Mutating an antibody Fv against a response regulator receiver domain

The target is a response regulator receiver domain protein from Alphaproteobacteria. The site spans a helical surface and its neighboring strands and loops, mixing hydrophobic and charged side chains.

Target sequence: MTAADPTCLRNKRILVVEDEMLIALAYEDMLTGLGCVPIGPAPSVERALLLLDDHVPDAAILDGNLNGQLSTPVAQRLCDGNIPFLLVTGYETMATADPVLRHARRVSKPVNPRRLLAEMVQAFCAC

Starting Fv: VH: QVQLVQSGAEVKKPGASVKLSCKASGFYSEFFELSWVRQAPGQGLEWMGEIQLYTGDTNYAQKFQGRVTITADTSTSTAYMELSSLRSEDTAVYYCARLKNFPKRKRSRDFTTILDSWGQGTLVTVSS VL: DIQMTQSPSSLSASVGDKVTITCHASQGINNDLAWYQQKPGKAPKPLIYAASNLLSGVPSRFSGGGSGADYTLTISSLQPEDFATYYCQQSYSLPWTFGQGTKVEIK

All structures and binding effects here are a prediction model's presumably sensible estimates, and none has been measured. Numbering is sequential along each chain. Every mutation is in the heavy chain, and each design is compared with the working design, the best so far, which is initially the starting Fv.

The first design, p.Glu30Lys + p.Phe102Ile, underperforms badly in silico. Heavy Glu30 in CDR-H1 forms a salt bridge with target Arg114, while heavy Phe102 in CDR-H3 only grazes target Val37. The mutant cannot be placed reliably, perhaps because lysine turns attraction into repulsion.

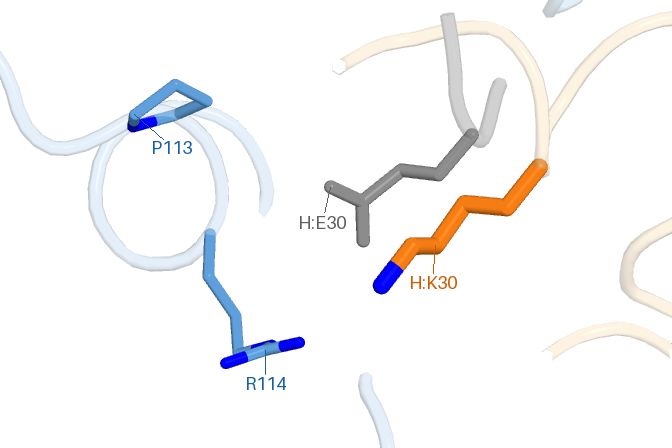
Heavy p.Glu30Lys near target Pro113 and Arg114, with the old side chain gray, the new one orange and target residues blue. Throughout, dashed lines are the polar contacts of just the one model drawn; the text follows the consensus of the predictions, so the two can differ.

With p.Tyr28Val + p.Arg98Tyr, the Fv is predicted to bind far more weakly. Heavy Tyr28 covers target Ala26, Tyr27, Met30, Pro113 and Leu116, and heavy Arg98 pairs with target Asp29. Losing either the broad ring or the charge could explain the uncertain binding mode.

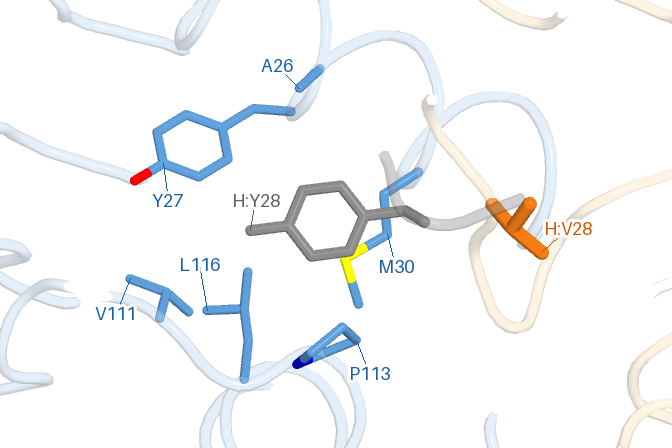
Heavy p.Tyr28Val overlaid on the earlier pose, near target Ala26, Tyr27, Met30 and Pro113.

The pair p.Glu30Met + p.Phe31Thr is computed to be highly unfavorable, and its placement is unresolved. Methionine cannot make the salt bridge to target Arg114. Threonine is probably too small and polar to replace heavy Phe31 against target Met30, Leu34, Pro113 and Leu117.

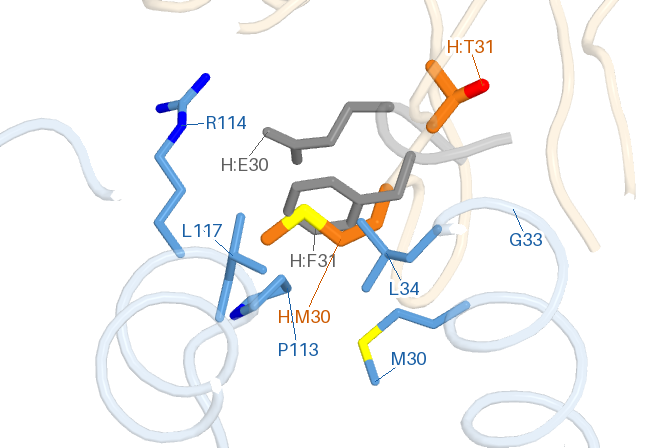
Heavy p.Phe31Thr and p.Glu30Met near target Met30, Leu34, Arg114 and Leu117.

Next, p.Phe27Ser + p.Phe31Gly comes out far behind in the prediction. Heavy Phe27 rests against target Ala26, and glycine leaves no side chain for the patch under heavy Phe31. The loss of hydrophobic surface plausibly explains why no dependable complex emerges.

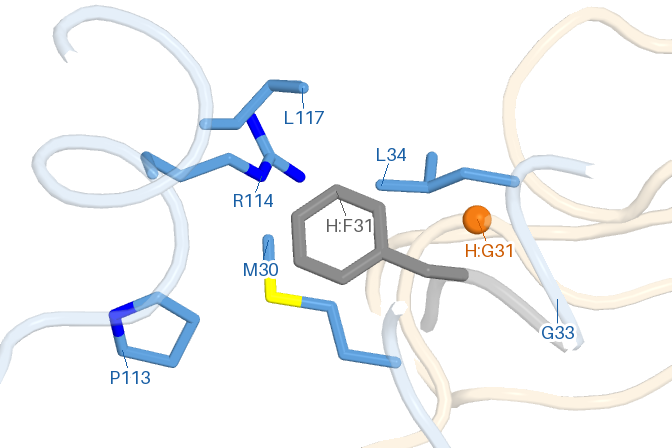
Heavy p.Phe31Gly overlaid on the earlier pose, near target Met30, Leu34, Pro113 and Leu117.

The design p.Thr55Ser + p.Phe102Gly is expected to be a much weaker binder. In CDR-H2, serine lacks threonine's methyl group and loses the contact with target Pro6. Heavy Gly102 still brushes target Val37 but may loosen its loop. Elsewhere, the salt bridge from heavy Glu33 to target Arg10 disappears.

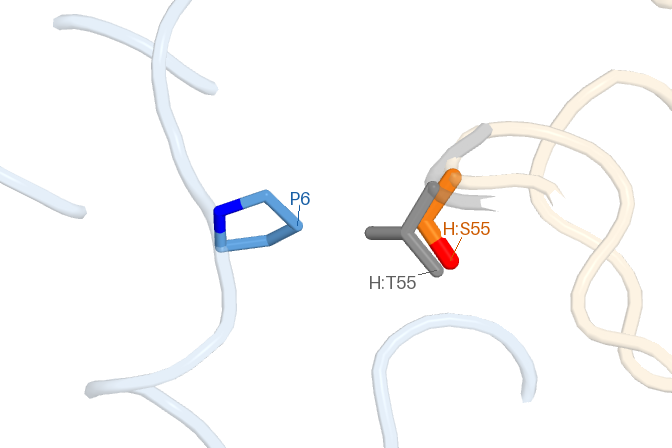
Heavy p.Thr55Ser beside target Pro6.

The combination p.Glu33Arg + p.Phe111Pro outperforms the starting Fv in silico and becomes the working design. Heavy Arg33 lies against target Gly33, while heavy Asp57 takes over the salt bridge to target Arg10. Heavy Pro111 keeps phenylalanine's contact with target Val37, gives up target Asn11, and may stiffen CDR-H3. Either mutation could supply the gain.

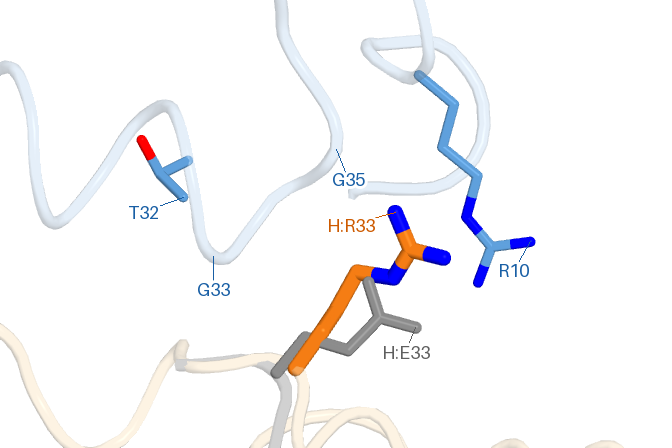
Heavy p.Glu33Arg near target Arg10, Thr32, Gly33 and Gly35.

Adding p.Phe27His + p.Ser108Leu leaves predicted binding about level, so neither is kept. Histidine makes lighter contact with target Ala26, and heavy Leu108 merely skims target Arg13, where serine has a backbone hydrogen bond. Neither original contact appears essential.

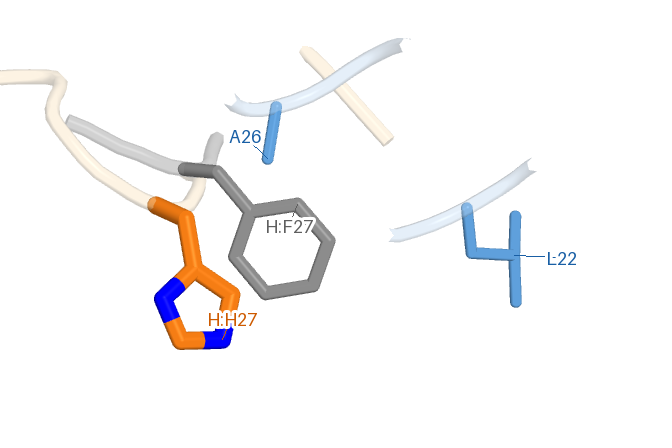
Heavy p.Phe27His near target Leu22 and Ala26.

For p.Arg98Gly + p.Arg107Ser, the prediction is much weaker binding, in a different pose. Heavy Arg98 pairs with target Asp29, and heavy Arg107 hydrogen-bonds to the backbone of target Asp53 and Asp54. Neither replacement holds a steady contact, suggesting that one or both arginines help position CDR-H3.

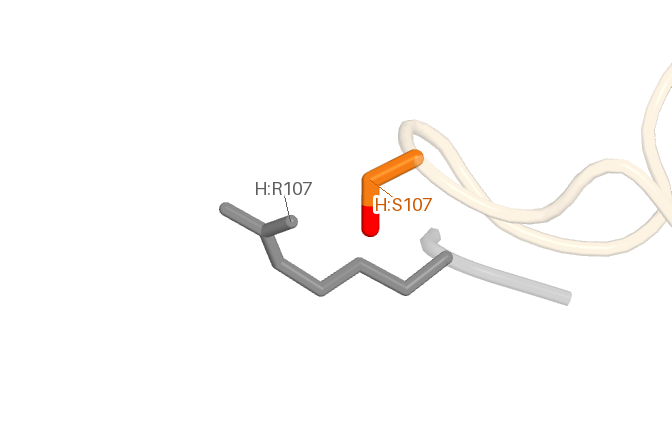
Heavy p.Arg107Ser, with the old binder overlaid on the new pose and no target residue close enough to draw.

The design p.Phe32Tyr + p.Tyr54Gln falls far behind in the prediction, without a trustworthy pose. Heavy Phe32 only skirts target Asp29 and Gly33. Heavy Tyr54, however, lies against target Pro6, Arg114 and Leu117 and hydrogen-bonds to Arg114 and the Ala4 backbone. Glutamine can hydrogen-bond but offers no aromatic face.

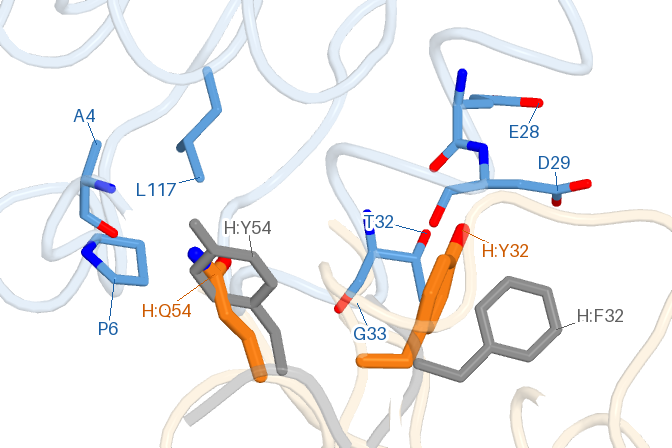
Heavy p.Tyr54Gln and p.Phe32Tyr overlaid on the earlier pose, near target Ala4, Pro6, Asp29 and Leu117.

Pairing p.Phe32Tyr + p.Phe102Met also underperforms severely in silico. Heavy Tyr32 still grazes target Asp29, while heavy Met102 loses the faint contact with target Val37. These small shifts do not explain the drop, although Tyr32 recurring in poor predictions makes its hydroxyl suspect.

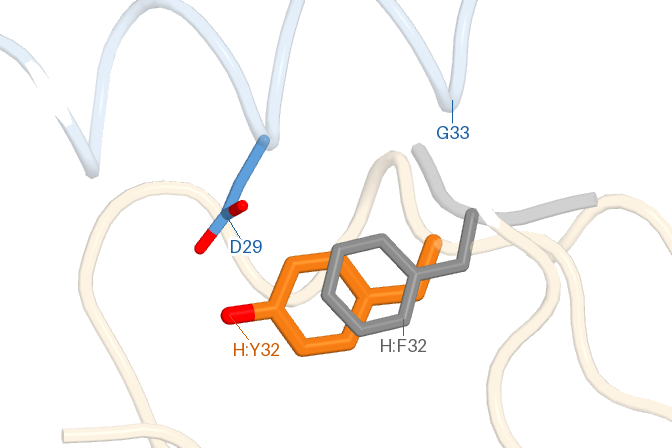
Heavy p.Phe32Tyr near target Asp29 and Gly33.

The mutations p.Tyr28His + p.Phe102Ala are computed to be strongly unfavorable, leaving the binding mode undefined. Histidine is smaller and more polar than heavy Tyr28 and may cover target Ala26, Met30 and Pro113 poorly. Alanine simultaneously removes the ring near target Val37.

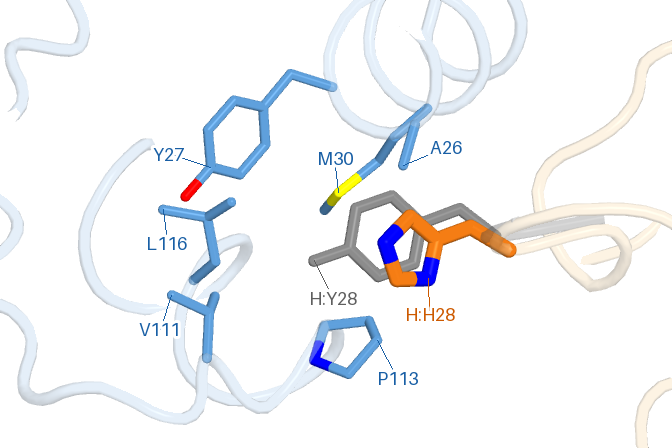
Heavy p.Tyr28His near target Ala26, Met30 and Pro113.

With p.Lys100Arg + p.Phe102Leu, the Fv is predicted to bind more tightly, and both mutations join the working design. Lysine lies against target Thr32, whereas arginine lightly touches Thr32 and Glu28, whose charge may suit it. Leucine brushes target Val37 as phenylalanine does. Heavy Tyr28 also regains a contact with target Leu116 that is absent from the preceding working design. The mutations' separate contributions are unknown.

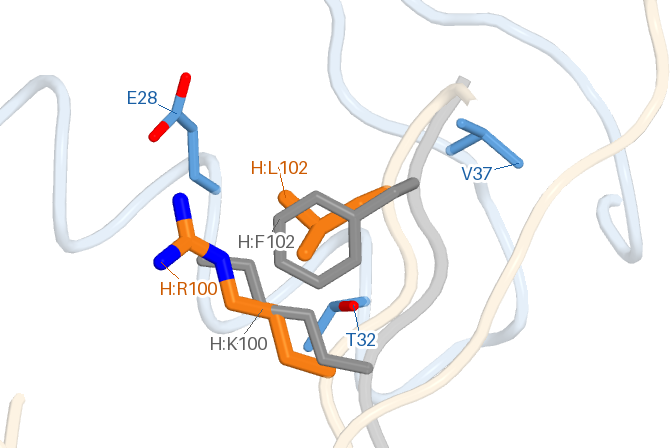
Heavy p.Lys100Arg and p.Phe102Leu near target Glu28, Thr32 and Val37.

The pair p.Leu34Ile + p.Arg105Pro makes little difference in silico and is set aside. Neither heavy position engages the target steadily before or after mutation, which may explain the tolerance, although heavy Tyr28 slips off target Leu116.

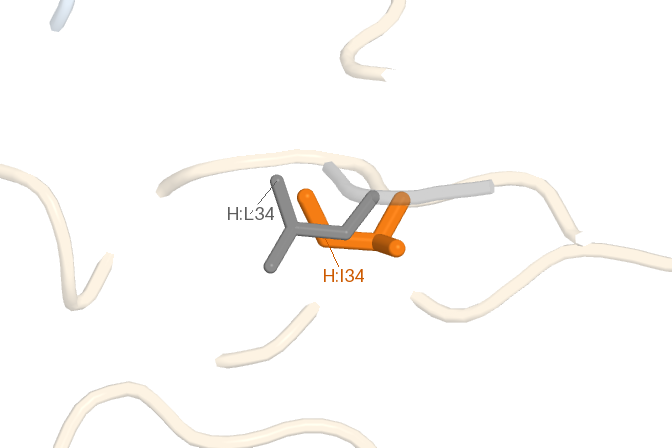
Heavy p.Leu34Ile, with no target residue close enough to draw.

Predicted binding is essentially unchanged by p.Phe27Leu + p.Lys106Leu, which is not retained. Heavy position 27 exchanges a glancing contact with target Val111 for a firmer one with Ala26. Heavy position 106 trades its salt bridge to target Asp54 for a backbone hydrogen bond to His55. Gains and losses may cancel.

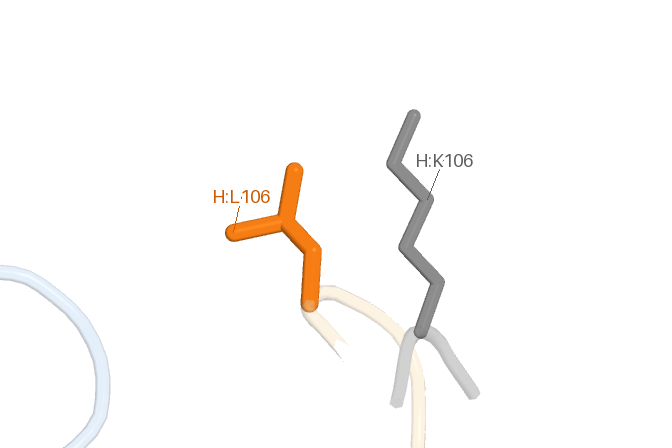
Heavy p.Lys106Leu, with the old binder overlaid on the new pose and no target residue close enough to draw.

The design p.Leu99Gln + p.Leu102Tyr comes out roughly even in the prediction, so the working design stands. Old and new side chains alike only graze the target, at Thr32 and Val37 respectively. Such marginal positions can apparently accept some polarity.

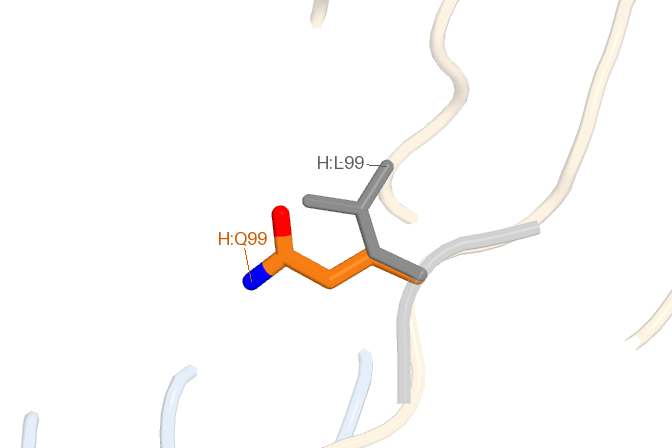
Heavy p.Leu99Gln, with no target residue close enough to draw.

Introducing p.Phe32Arg + p.Ser108Ile gives what is expected to be a far weaker binder, with no reliable placement. Arginine replaces a ring resting on target Asp29, and isoleucine replaces a serine with a backbone hydrogen bond to target Arg13. Earlier tolerance of heavy Leu108 points toward heavy Arg32, though isoleucine's branching could also matter.

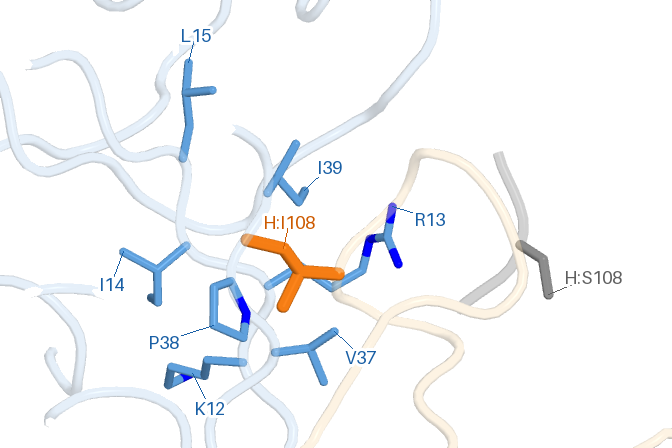
Heavy p.Ser108Ile overlaid on the earlier pose, near target Arg13, Val37 and Pro38.

The combination p.Tyr28Ile + p.Arg98Ser is predicted to bind much more weakly, and its pose is indeterminate. Isoleucine is hydrophobic but probably cannot span target Ala26, Tyr27, Met30, Pro113 and Leu116 as tyrosine does. Serine cannot form the salt bridge to target Asp29.

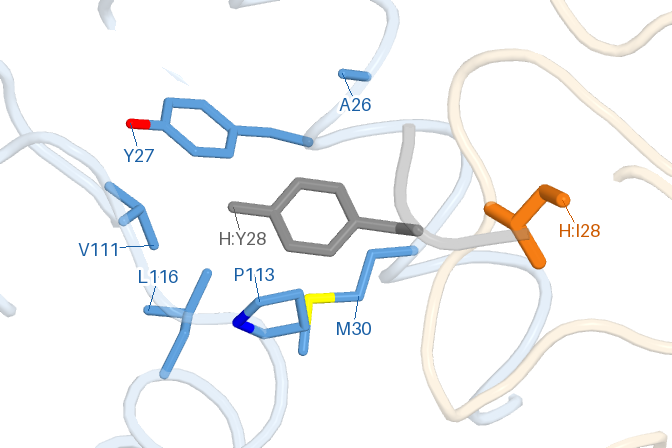
Heavy p.Tyr28Ile overlaid on the earlier pose, near target Ala26, Tyr27, Met30 and Leu116.

The best design overall carries heavy p.Glu33Arg + p.Lys100Arg + p.Phe102Leu + p.Phe111Pro, with the light chain unchanged. It outperforms the starting Fv in silico, and its interface is modelled with moderate confidence.

Final Fv: VH: QVQLVQSGAEVKKPGASVKLSCKASGFYSEFFRLSWVRQAPGQGLEWMGEIQLYTGDTNYAQKFQGRVTITADTSTSTAYMELSSLRSEDTAVYYCARLRNLPKRKRSRDPTTILDSWGQGTLVTVSS VL: DIQMTQSPSSLSASVGDKVTITCHASQGINNDLAWYQQKPGKAPKPLIYAASNLLSGVPSRFSGGGSGADYTLTISSLQPEDFATYYCQQSYSLPWTFGQGTKVEIK

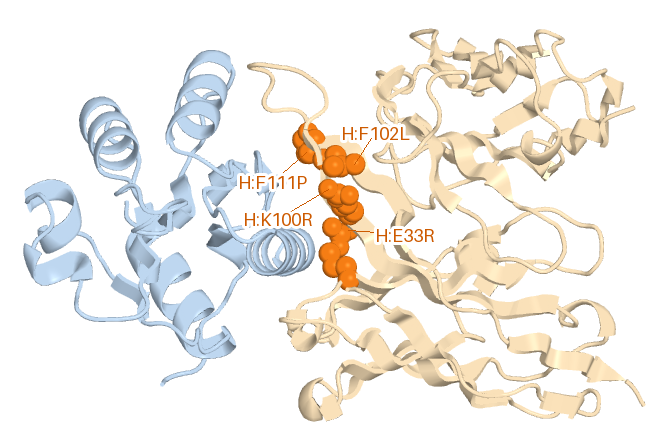
The whole final complex, with the target pale blue, the binder pale orange and side chains that differ from the start as orange spheres.

Because the mutations come in pairs, the preference at any single position is an inference. The predictions favor large aromatic side chains over the target's hydrophobic helical surface: heavy Tyr28 and Phe31 around target Met30 and Pro113, and heavy Tyr54 against target Pro6 and Leu117. They also favor heavy Phe32 beside target Asp29 and heavy Thr55 beside target Pro6. Around these, they favor complementary charges, with heavy Glu30 facing target Arg114, heavy Arg98 facing target Asp29, and heavy Arg107 near target Asp53 and Asp54.

The predicted gains come with arginine at heavy 33 and 100 and with proline and leucine near target Val37. Heavy positions 27, 34, 99, 105, 106 and 108 each tolerate some change, and heavy 102 accepts leucine or tyrosine. The predictions argue against shrinking the rings at heavy 28, 31 and 54, replacing heavy Phe32 with tyrosine or arginine, and removing the charges that meet target Arg114 and Asp29.